Researcher: The target is succinate dehydrogenase assembly factor 2 from Candidatus Legionella polyplacis: MINSILSKRYRKIKWRCRRGILELDLIFRKFVNNNISLLSNKQLFFFEILINYDDQVLFDWFMGYKFPSDKNIQNIIETININNFIYK

The starting nanobody, numbered sequentially like the target, is: QVQLVESGGGLVQAGGSLTLSCVASGRTSDIVIMGWFRQAPGKEREFVAAIGRSGVNTNYADSVKGRFTISRDDAKNTVYLQMNSLKPEETAVYYCAADNRSYALGMRGNIKYWGQGTQVTVSS

A model of the two together, with the target as the first chain:
């Protein structure tokens, strides 16, 4: 039961990480491939919220054109940036 | 547009401690990650530690976890690396590094901003 629930959750996340903007697709694939099973419950919760935003909103945030007002969203974006920075 | 200046390097005995500082100046509002790399003679530059803009999110190379601590002081635009229990193999030039928002395709690209480096020498 628990393993089946987690597996379904990860499949949904991976599906939602497919993006129509190349930069976002690369950012999310790199992060998920290296980190999804290592995220804390809190990190995973906010990651799931993050990937429900529209591509243009996410693009503006990751490229630094705009910044989210929610500190938890800022935090998960920063987590992605740090992990992608290191795993080149 | 961004200048990074390291300080605090020097000679220290094995088991000793040292604190490195990196002061950022110029157009620092674009910097979303700062960190430290090191390069020993004849070796490739390797990652040591990184800290996000918020000061909360950090990451460390496995070889330094538990011994090194990265932190930042927003008021001074300064990032610190506290190095404890130093080992002789950690002798290297330590470089401050920073990157802006343009990291998405940086899989082949170099980190954008580097300091000049500070020598750390750990004697046996």
């Amino acid at each position: 039961m628990i393993n089946s629930i987690l597996s379904k959750r990860y499949r949904k996340i991976k599906w939602r990480c497919r993006r129509g903007i190349l930069e976002l697709d690369l950012i999310f694939r790199k992060f998920v491939n290296n980190n999804i099973s290592l995220l804390s419950n809190k990190q995973l919760f906010f990651f799931e919220i993050l990937i429900n935003y529209d591509d243009q909103v996410l693009f503006d945030w990751f490229m630094g054109y705009k910044f989210p007002s929610d500190k938890n969203i800022q935090n998960i974006i920063e987590t992605i940036n740090i992990n992608n920075f290191i795993y080149k | 547009q961004v200048q990074l200046v390291e300080s605090g390097g020097g000679l220290v005995q094995a088991g000793g401690s040292l604190t490195l500082s990196c002061v950022a100046s110029g157009r620092t509002s674009d910097i979303v990650i700062m960190g430290w790399f090191r390069q020993a003679p004849g070796k490739e530059r390797e990652f040591v530690a990184a800290i996000g803009r918020s000061g909360v999110n950090t990451n460390y190379a496995d070889s330094v976890k538990g011994r090194f601590t990265i932190s930042r002081d927003d008021a001074k635009n300064t990032v610190y690396l506290q190095m404890n229990s130093l080992k002789p193999e950690e002798t290297a030039v330590y470089y401050c590094a920073a990157d802006n928002r343009s990291y998405a395709l940086g899989m082949r690209g170099n980190i954008k901003y580097w300091g000049q480096g500070t020598q750390v020498t750990v004697s046996s």

Modeller: All structures and binding effects here are computed predictions, not measurements.

Researcher: Is complex formation favoured or disfavoured by G52D?

Modeller: Disfavoured, as predicted, so the starting design remains the current lead. G52 in CDR2 grazes the target's E78 and I82, and with aspartate no reliable pose emerges. A side chain may crowd this spot, and its charge could repel E78.

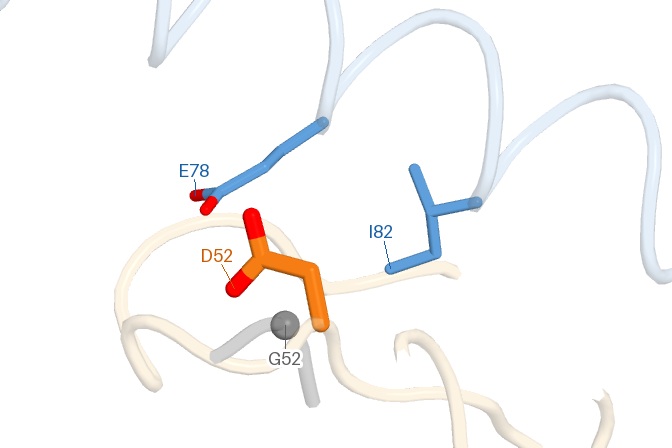
G52D near target E78 and I82, with old side chains gray, new ones orange and target residues blue. Here and below, any dashes link polar atoms that lie close in one sampled model; the text counts only contacts that most of the models share.

Researcher: Does the S54R+N57Y variant retain less affinity than the current lead?

Modeller: Yes, its predicted affinity is lower. In CDR2, S54 hydrogen-bonds to the target's E78, and N57 to N75, E78 and T79. The variant's placement is uncertain, so neither bulky swap can be singled out.

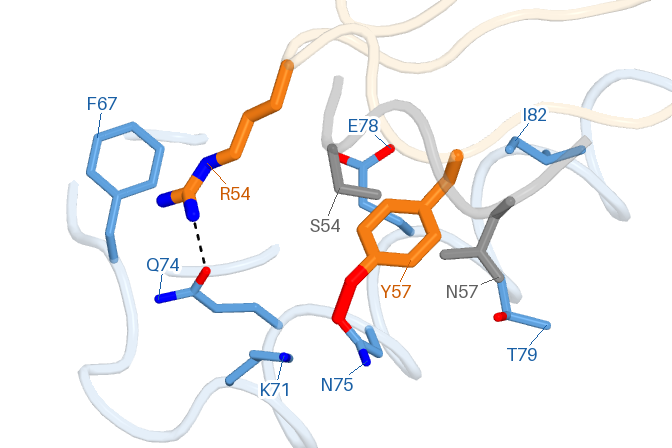
S54R+N57Y around target N75, E78 and T79.

Researcher: Good or bad for binding: S54N+N57P?

Modeller: Very bad, by prediction. The same hydrogen-bonding residues change, again leaving no trustworthy pose. Proline might distort CDR2, or asparagine might fit E78 less well than serine.

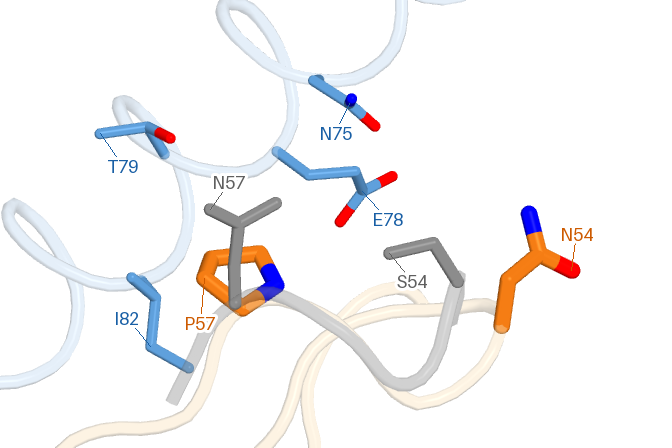
S54N+N57P beside target N75, E78, T79 and I82.

Researcher: Does V32L+Y103W+L105R favour or disfavour the complex?

Modeller: The prediction favours it, making this the current lead. In CDR1, residue 32 goes from skimming the target's E78 and N81 to resting against M63. In CDR3, residue 103 trades target N84 for I27, while 105 leaves L26 and only brushes E23. Binder A97 gains target F85, and A104 loses I27. Better hydrophobic burial may explain the gain, though the swaps aren't separated.

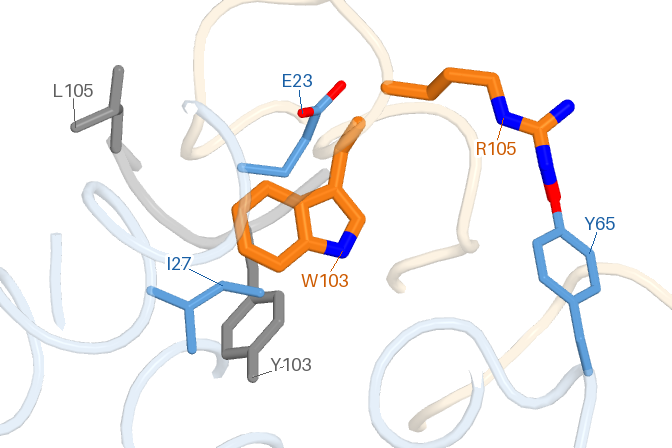
Y103W+L105R near target E23, I27 and Y65, with the old binder overlaid on the new pose.

Researcher: Does L32F retain less affinity?

Modeller: Yes, far less in the model. Leucine meets the target's M63, whereas phenylalanine only grazes E78 and N81. The pose shifts, and although binder N57 regains a hydrogen bond to target T79, A97 loses F85. The rigid ring probably fits poorly here.

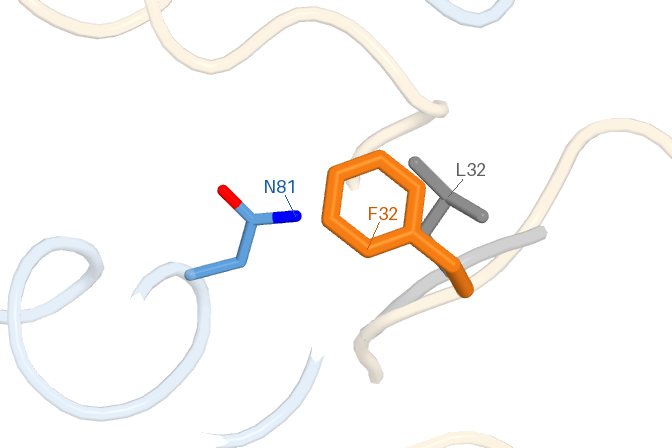
L32F near target N81, with the old binder overlaid on the new pose.

Researcher: Is N57V+A104I good or bad for binding?

Modeller: Good, by prediction, and it becomes the current lead. V57 gives up hydrogen bonds to the target's N75 and E78 but lies against both and reaches I82, suggesting that nonpolar contact serves here. Residue 104 in CDR3 leaves target E23 and just brushes L26, while binder N59 gains a hydrogen bond to N83. Either swap could be responsible.

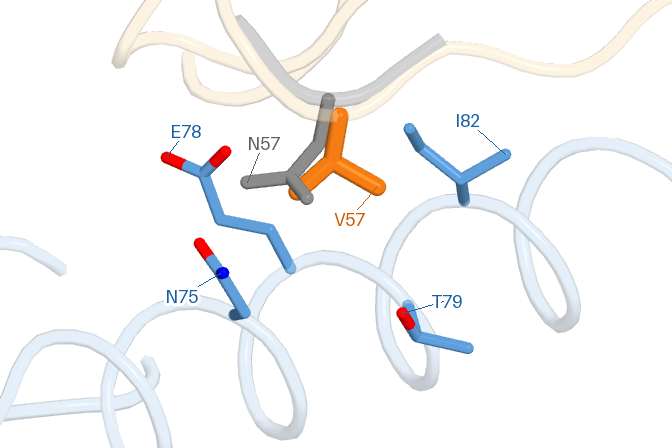
N57V among target N75, E78, T79 and I82.

Researcher: Is complex formation favoured by K112F?

Modeller: Predicted formation is essentially unaffected, so lysine stays. This CDR3 residue goes from no lasting contact to touching the target's F85 and K88, but binder N59 loses its bond to N83, perhaps offsetting that.

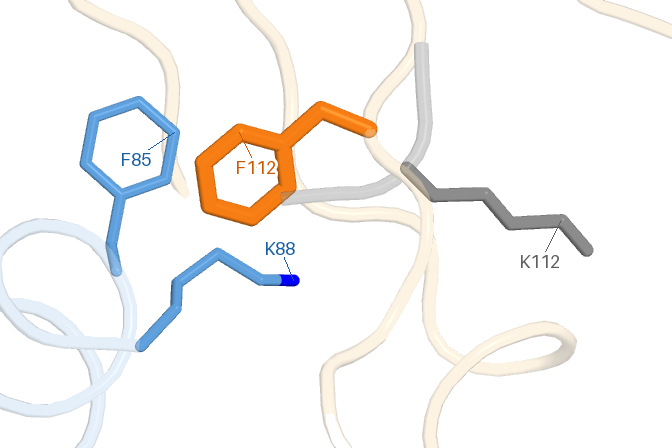
K112F beside target F85 and K88.

Researcher: Does I51N+N110H retain less affinity than the current lead?

Modeller: Yes, less is expected. Residue 51 in CDR2 skims the target's I82 either way, and 110 in CDR3 has no lasting contact before or after. Binder I33 loses I82. Contacts explain little, though a polar residue at 51 might unsettle the nanobody's core.

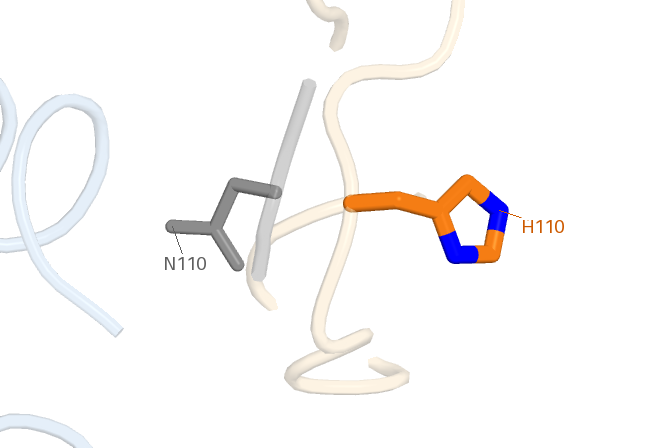
N110H, with the old binder overlaid on the new pose and no target residue close enough to draw.

Researcher: Good or bad: I33L+S54R?

Modeller: Neither in the model, so both are dropped. In CDR1, leucine keeps isoleucine's contacts with the target's N81, I82 and F85. R54 replaces serine's hydrogen bonds to E78 with a salt bridge, touches Q74 and hydrogen-bonds to N75. Arginine seems tolerable here, which casts suspicion on tyrosine in S54R+N57Y.

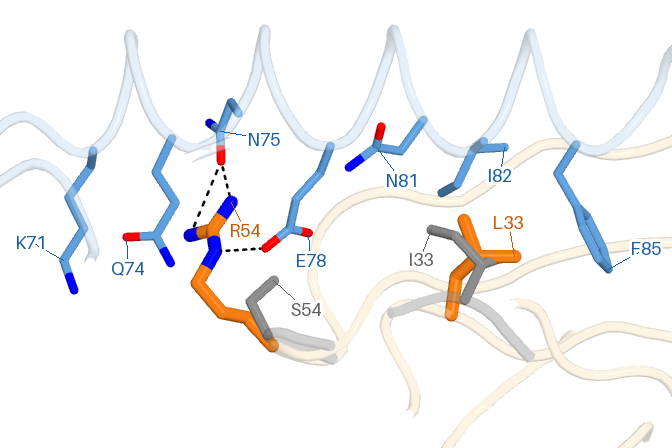
I33L+S54R with target Q74, N75, E78, N81, I82 and F85.

Researcher: Does T58S+R101Y favour or disfavour the complex?

Modeller: The prediction disfavours it. Residue 58 in CDR2 only brushes the target's I82, before and after. In CDR3, R101 lies against target M63 and Y65; tyrosine keeps M63 and exchanges Y65 for I27 and F62. These added hydrophobic contacts leave the decline unexplained.

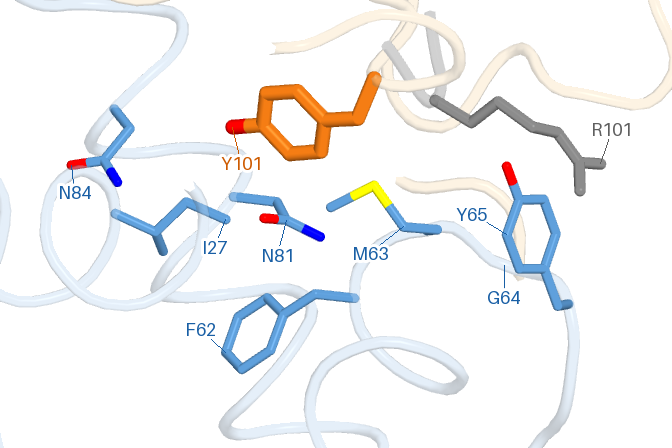
R101Y among target I27, F62, M63 and Y65.

Researcher: Does G52N+N110R retain less affinity?

Modeller: Yes, predicted affinity falls sharply. N52 hydrogen-bonds to the target's E78, but binder S54 loses its own bonds there and V57 loses N75. Binder A50 gains target I82, and R110 makes only a glancing new contact with K88. Taken with G52D, this suggests that position 52 has little room for a side chain.

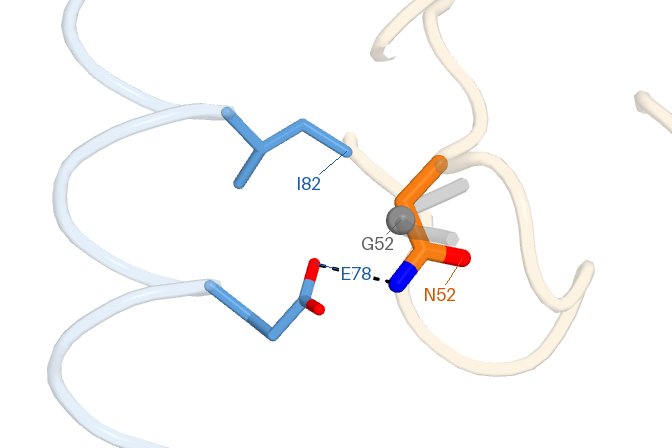
G52N beside target E78 and I82.

Researcher: Is I33V good or bad for binding?

Modeller: Good, as modelled, and it becomes the current lead. Valine touches the same target residues as isoleucine: N81, I82 and F85. Contacts don't explain the gain, but the smaller side chain may fit more comfortably.

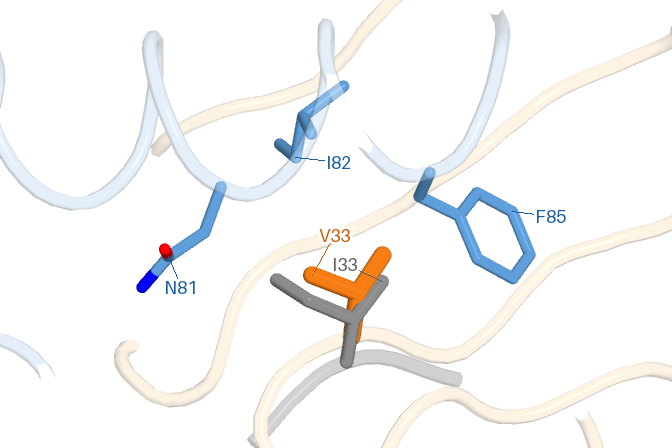
I33V against target N81, I82 and F85.

Researcher: Is the complex favoured by D99A+R105K+G106Q, all in CDR3?

Modeller: Predicted formation hardly changes, so the current lead stands. Residue 99 keeps the target's F85, and 106 stays out of contact. R105, which by now touches target M63 and hydrogen-bonds to Y65, loses both as lysine. Binder R101 loses a bond to G64's backbone, while V57 gains T79. The lost contacts may be dispensable or compensated.

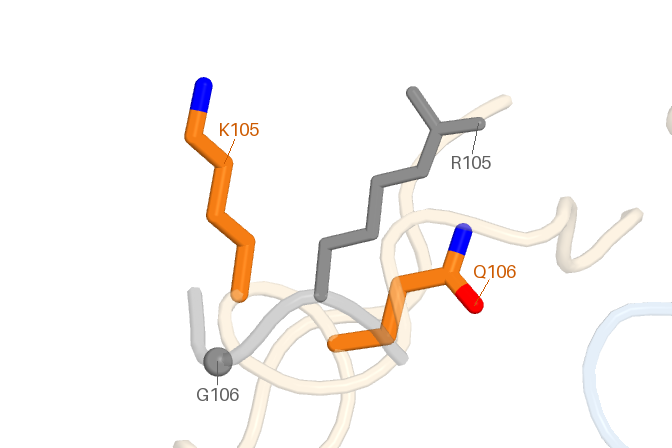
R105K+G106Q, with the old binder overlaid on the new pose and no target residue close enough to draw.

Researcher: Does I104Y+K112Y retain less affinity?

Modeller: No, about the same is predicted, and neither swap is kept. Y104 preserves isoleucine's present contacts with the target's I27 and M63, adding E23 and a hydrogen bond to N81. Y112 keeps lysine's current contact and backbone bond with F85, adding K88. Binder R105 gains a salt bridge to E23 and L32 gains M63, while R101 loses its G64 bond. More contacts need not mean tighter predicted binding.

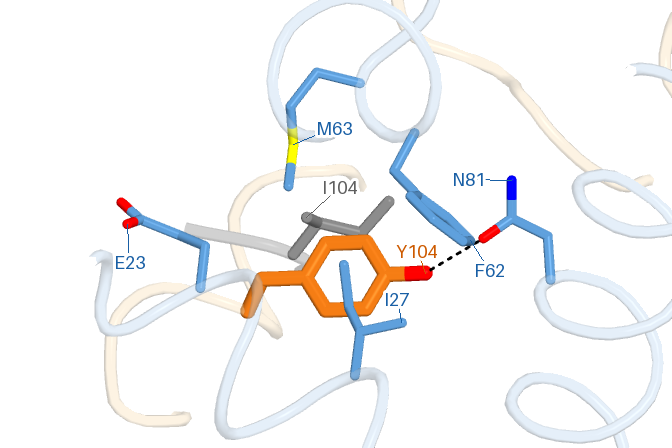
I104Y among target E23, I27, M63 and N81.

Researcher: Good or bad: R101P?

Modeller: Neither, by prediction, so arginine stays. It hydrogen-bonds to the target backbone at M63 and G64 and touches Y65. With proline the pose shifts, placing it against N81, N84 and F85. Binder S102 now bonds to F62's backbone and V57 reaches T79, while A97 loses F85. One arrangement apparently substitutes for another.

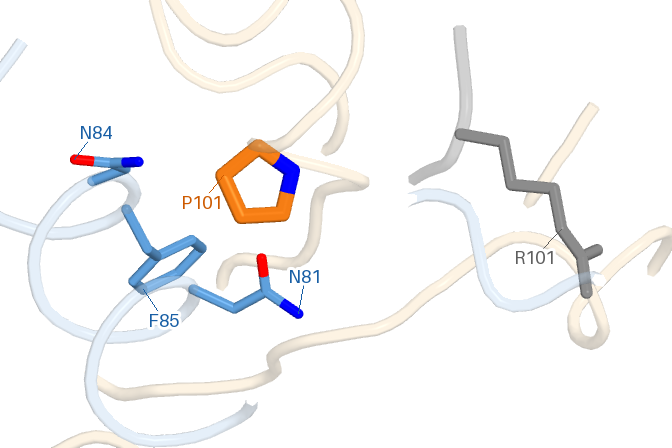
R101P near target N81, N84 and F85, with the old binder overlaid on the new pose.

Researcher: Does D99L+I104K favour or disfavour the complex?

Modeller: The prediction favours it, and it becomes the current lead. L99 keeps the target's F85 and adds N84, while residue 104 lets go of I27 and M63. Binder L32, A50 and W103 gain target M63, I82 and E23, respectively. Leucine plausibly suits the aromatic F85 better than aspartate does. The alanine variant brought no gain, so size may matter, but I104K could also contribute.

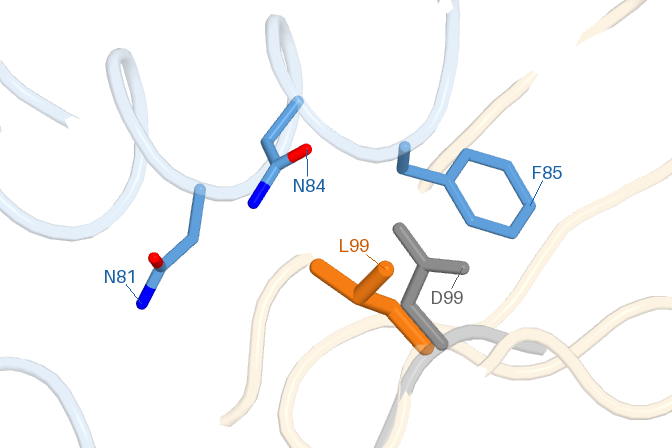
D99L beside target N81, N84 and F85.

Researcher: Does V33E+S54N retain less affinity?

Modeller: Yes, much less is predicted. E33 still meets the target's N81, I82 and F85, putting a charge on a largely hydrophobic patch. N54 loses serine's hydrogen bonds to E78. Binder A50 and N59 lose I82, and L99 loses N84, though R53 gains G64. Either swap could be costly.

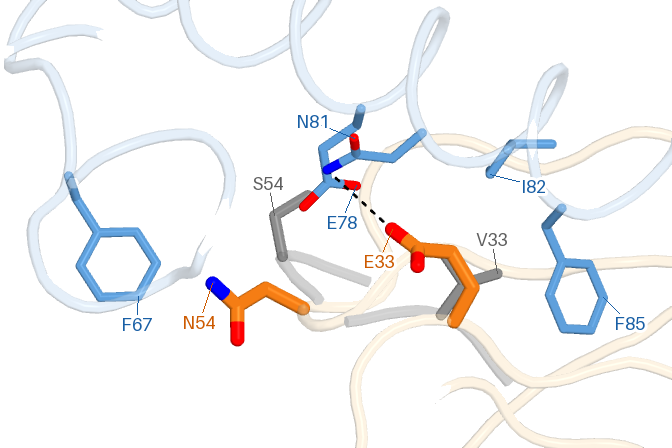
V33E+S54N near target E78, N81, I82 and F85.

Researcher: Which design is best overall?

Modeller: The one carrying V32L+I33V+N57V+D99L+Y103W+A104K+L105R. Its interface is confidently modelled, and its predicted binding is far better than the start's. Its sequence is: QVQLVESGGGLVQAGGSLTLSCVASGRTSDILVMGWFRQAPGKEREFVAAIGRSGVVTNYADSVKGRFTISRDDAKNTVYLQMNSLKPEETAVYYCAALNRSWKRGMRGNIKYWGQGTQVTVSS

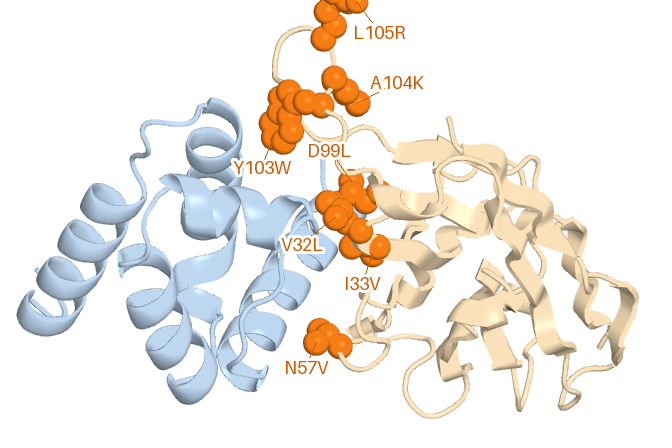
The whole final complex, target pale blue and binder pale orange, with side chains that differ from the start as orange spheres.

Researcher: What does this target want from a binder?

Modeller: The predictions favour hydrophobic cover for the target's helical I82, F85 and I86, supplied by binder V33, A50, V57, A97 and L99 with framework F37 and F47. Another patch, around target L26, I27 and M63, takes the large aromatic W103, with L32 also meeting M63.

Target E78 suits a hydrogen-bond donor at binder position 54, either serine or apparently arginine, with glycine kept at 52. Binder R101 bonds to the target backbone at M63 and G64, though proline fares similarly.

The predictions argue against phenylalanine at binder position 32 and side chains at 52. Less certainly, since these came with other swaps, they discourage glutamate at 33, asparagine at 51 or 54, tyrosine or proline at 57, and tyrosine at 101. Aromatics at 112 add contacts without a predicted benefit.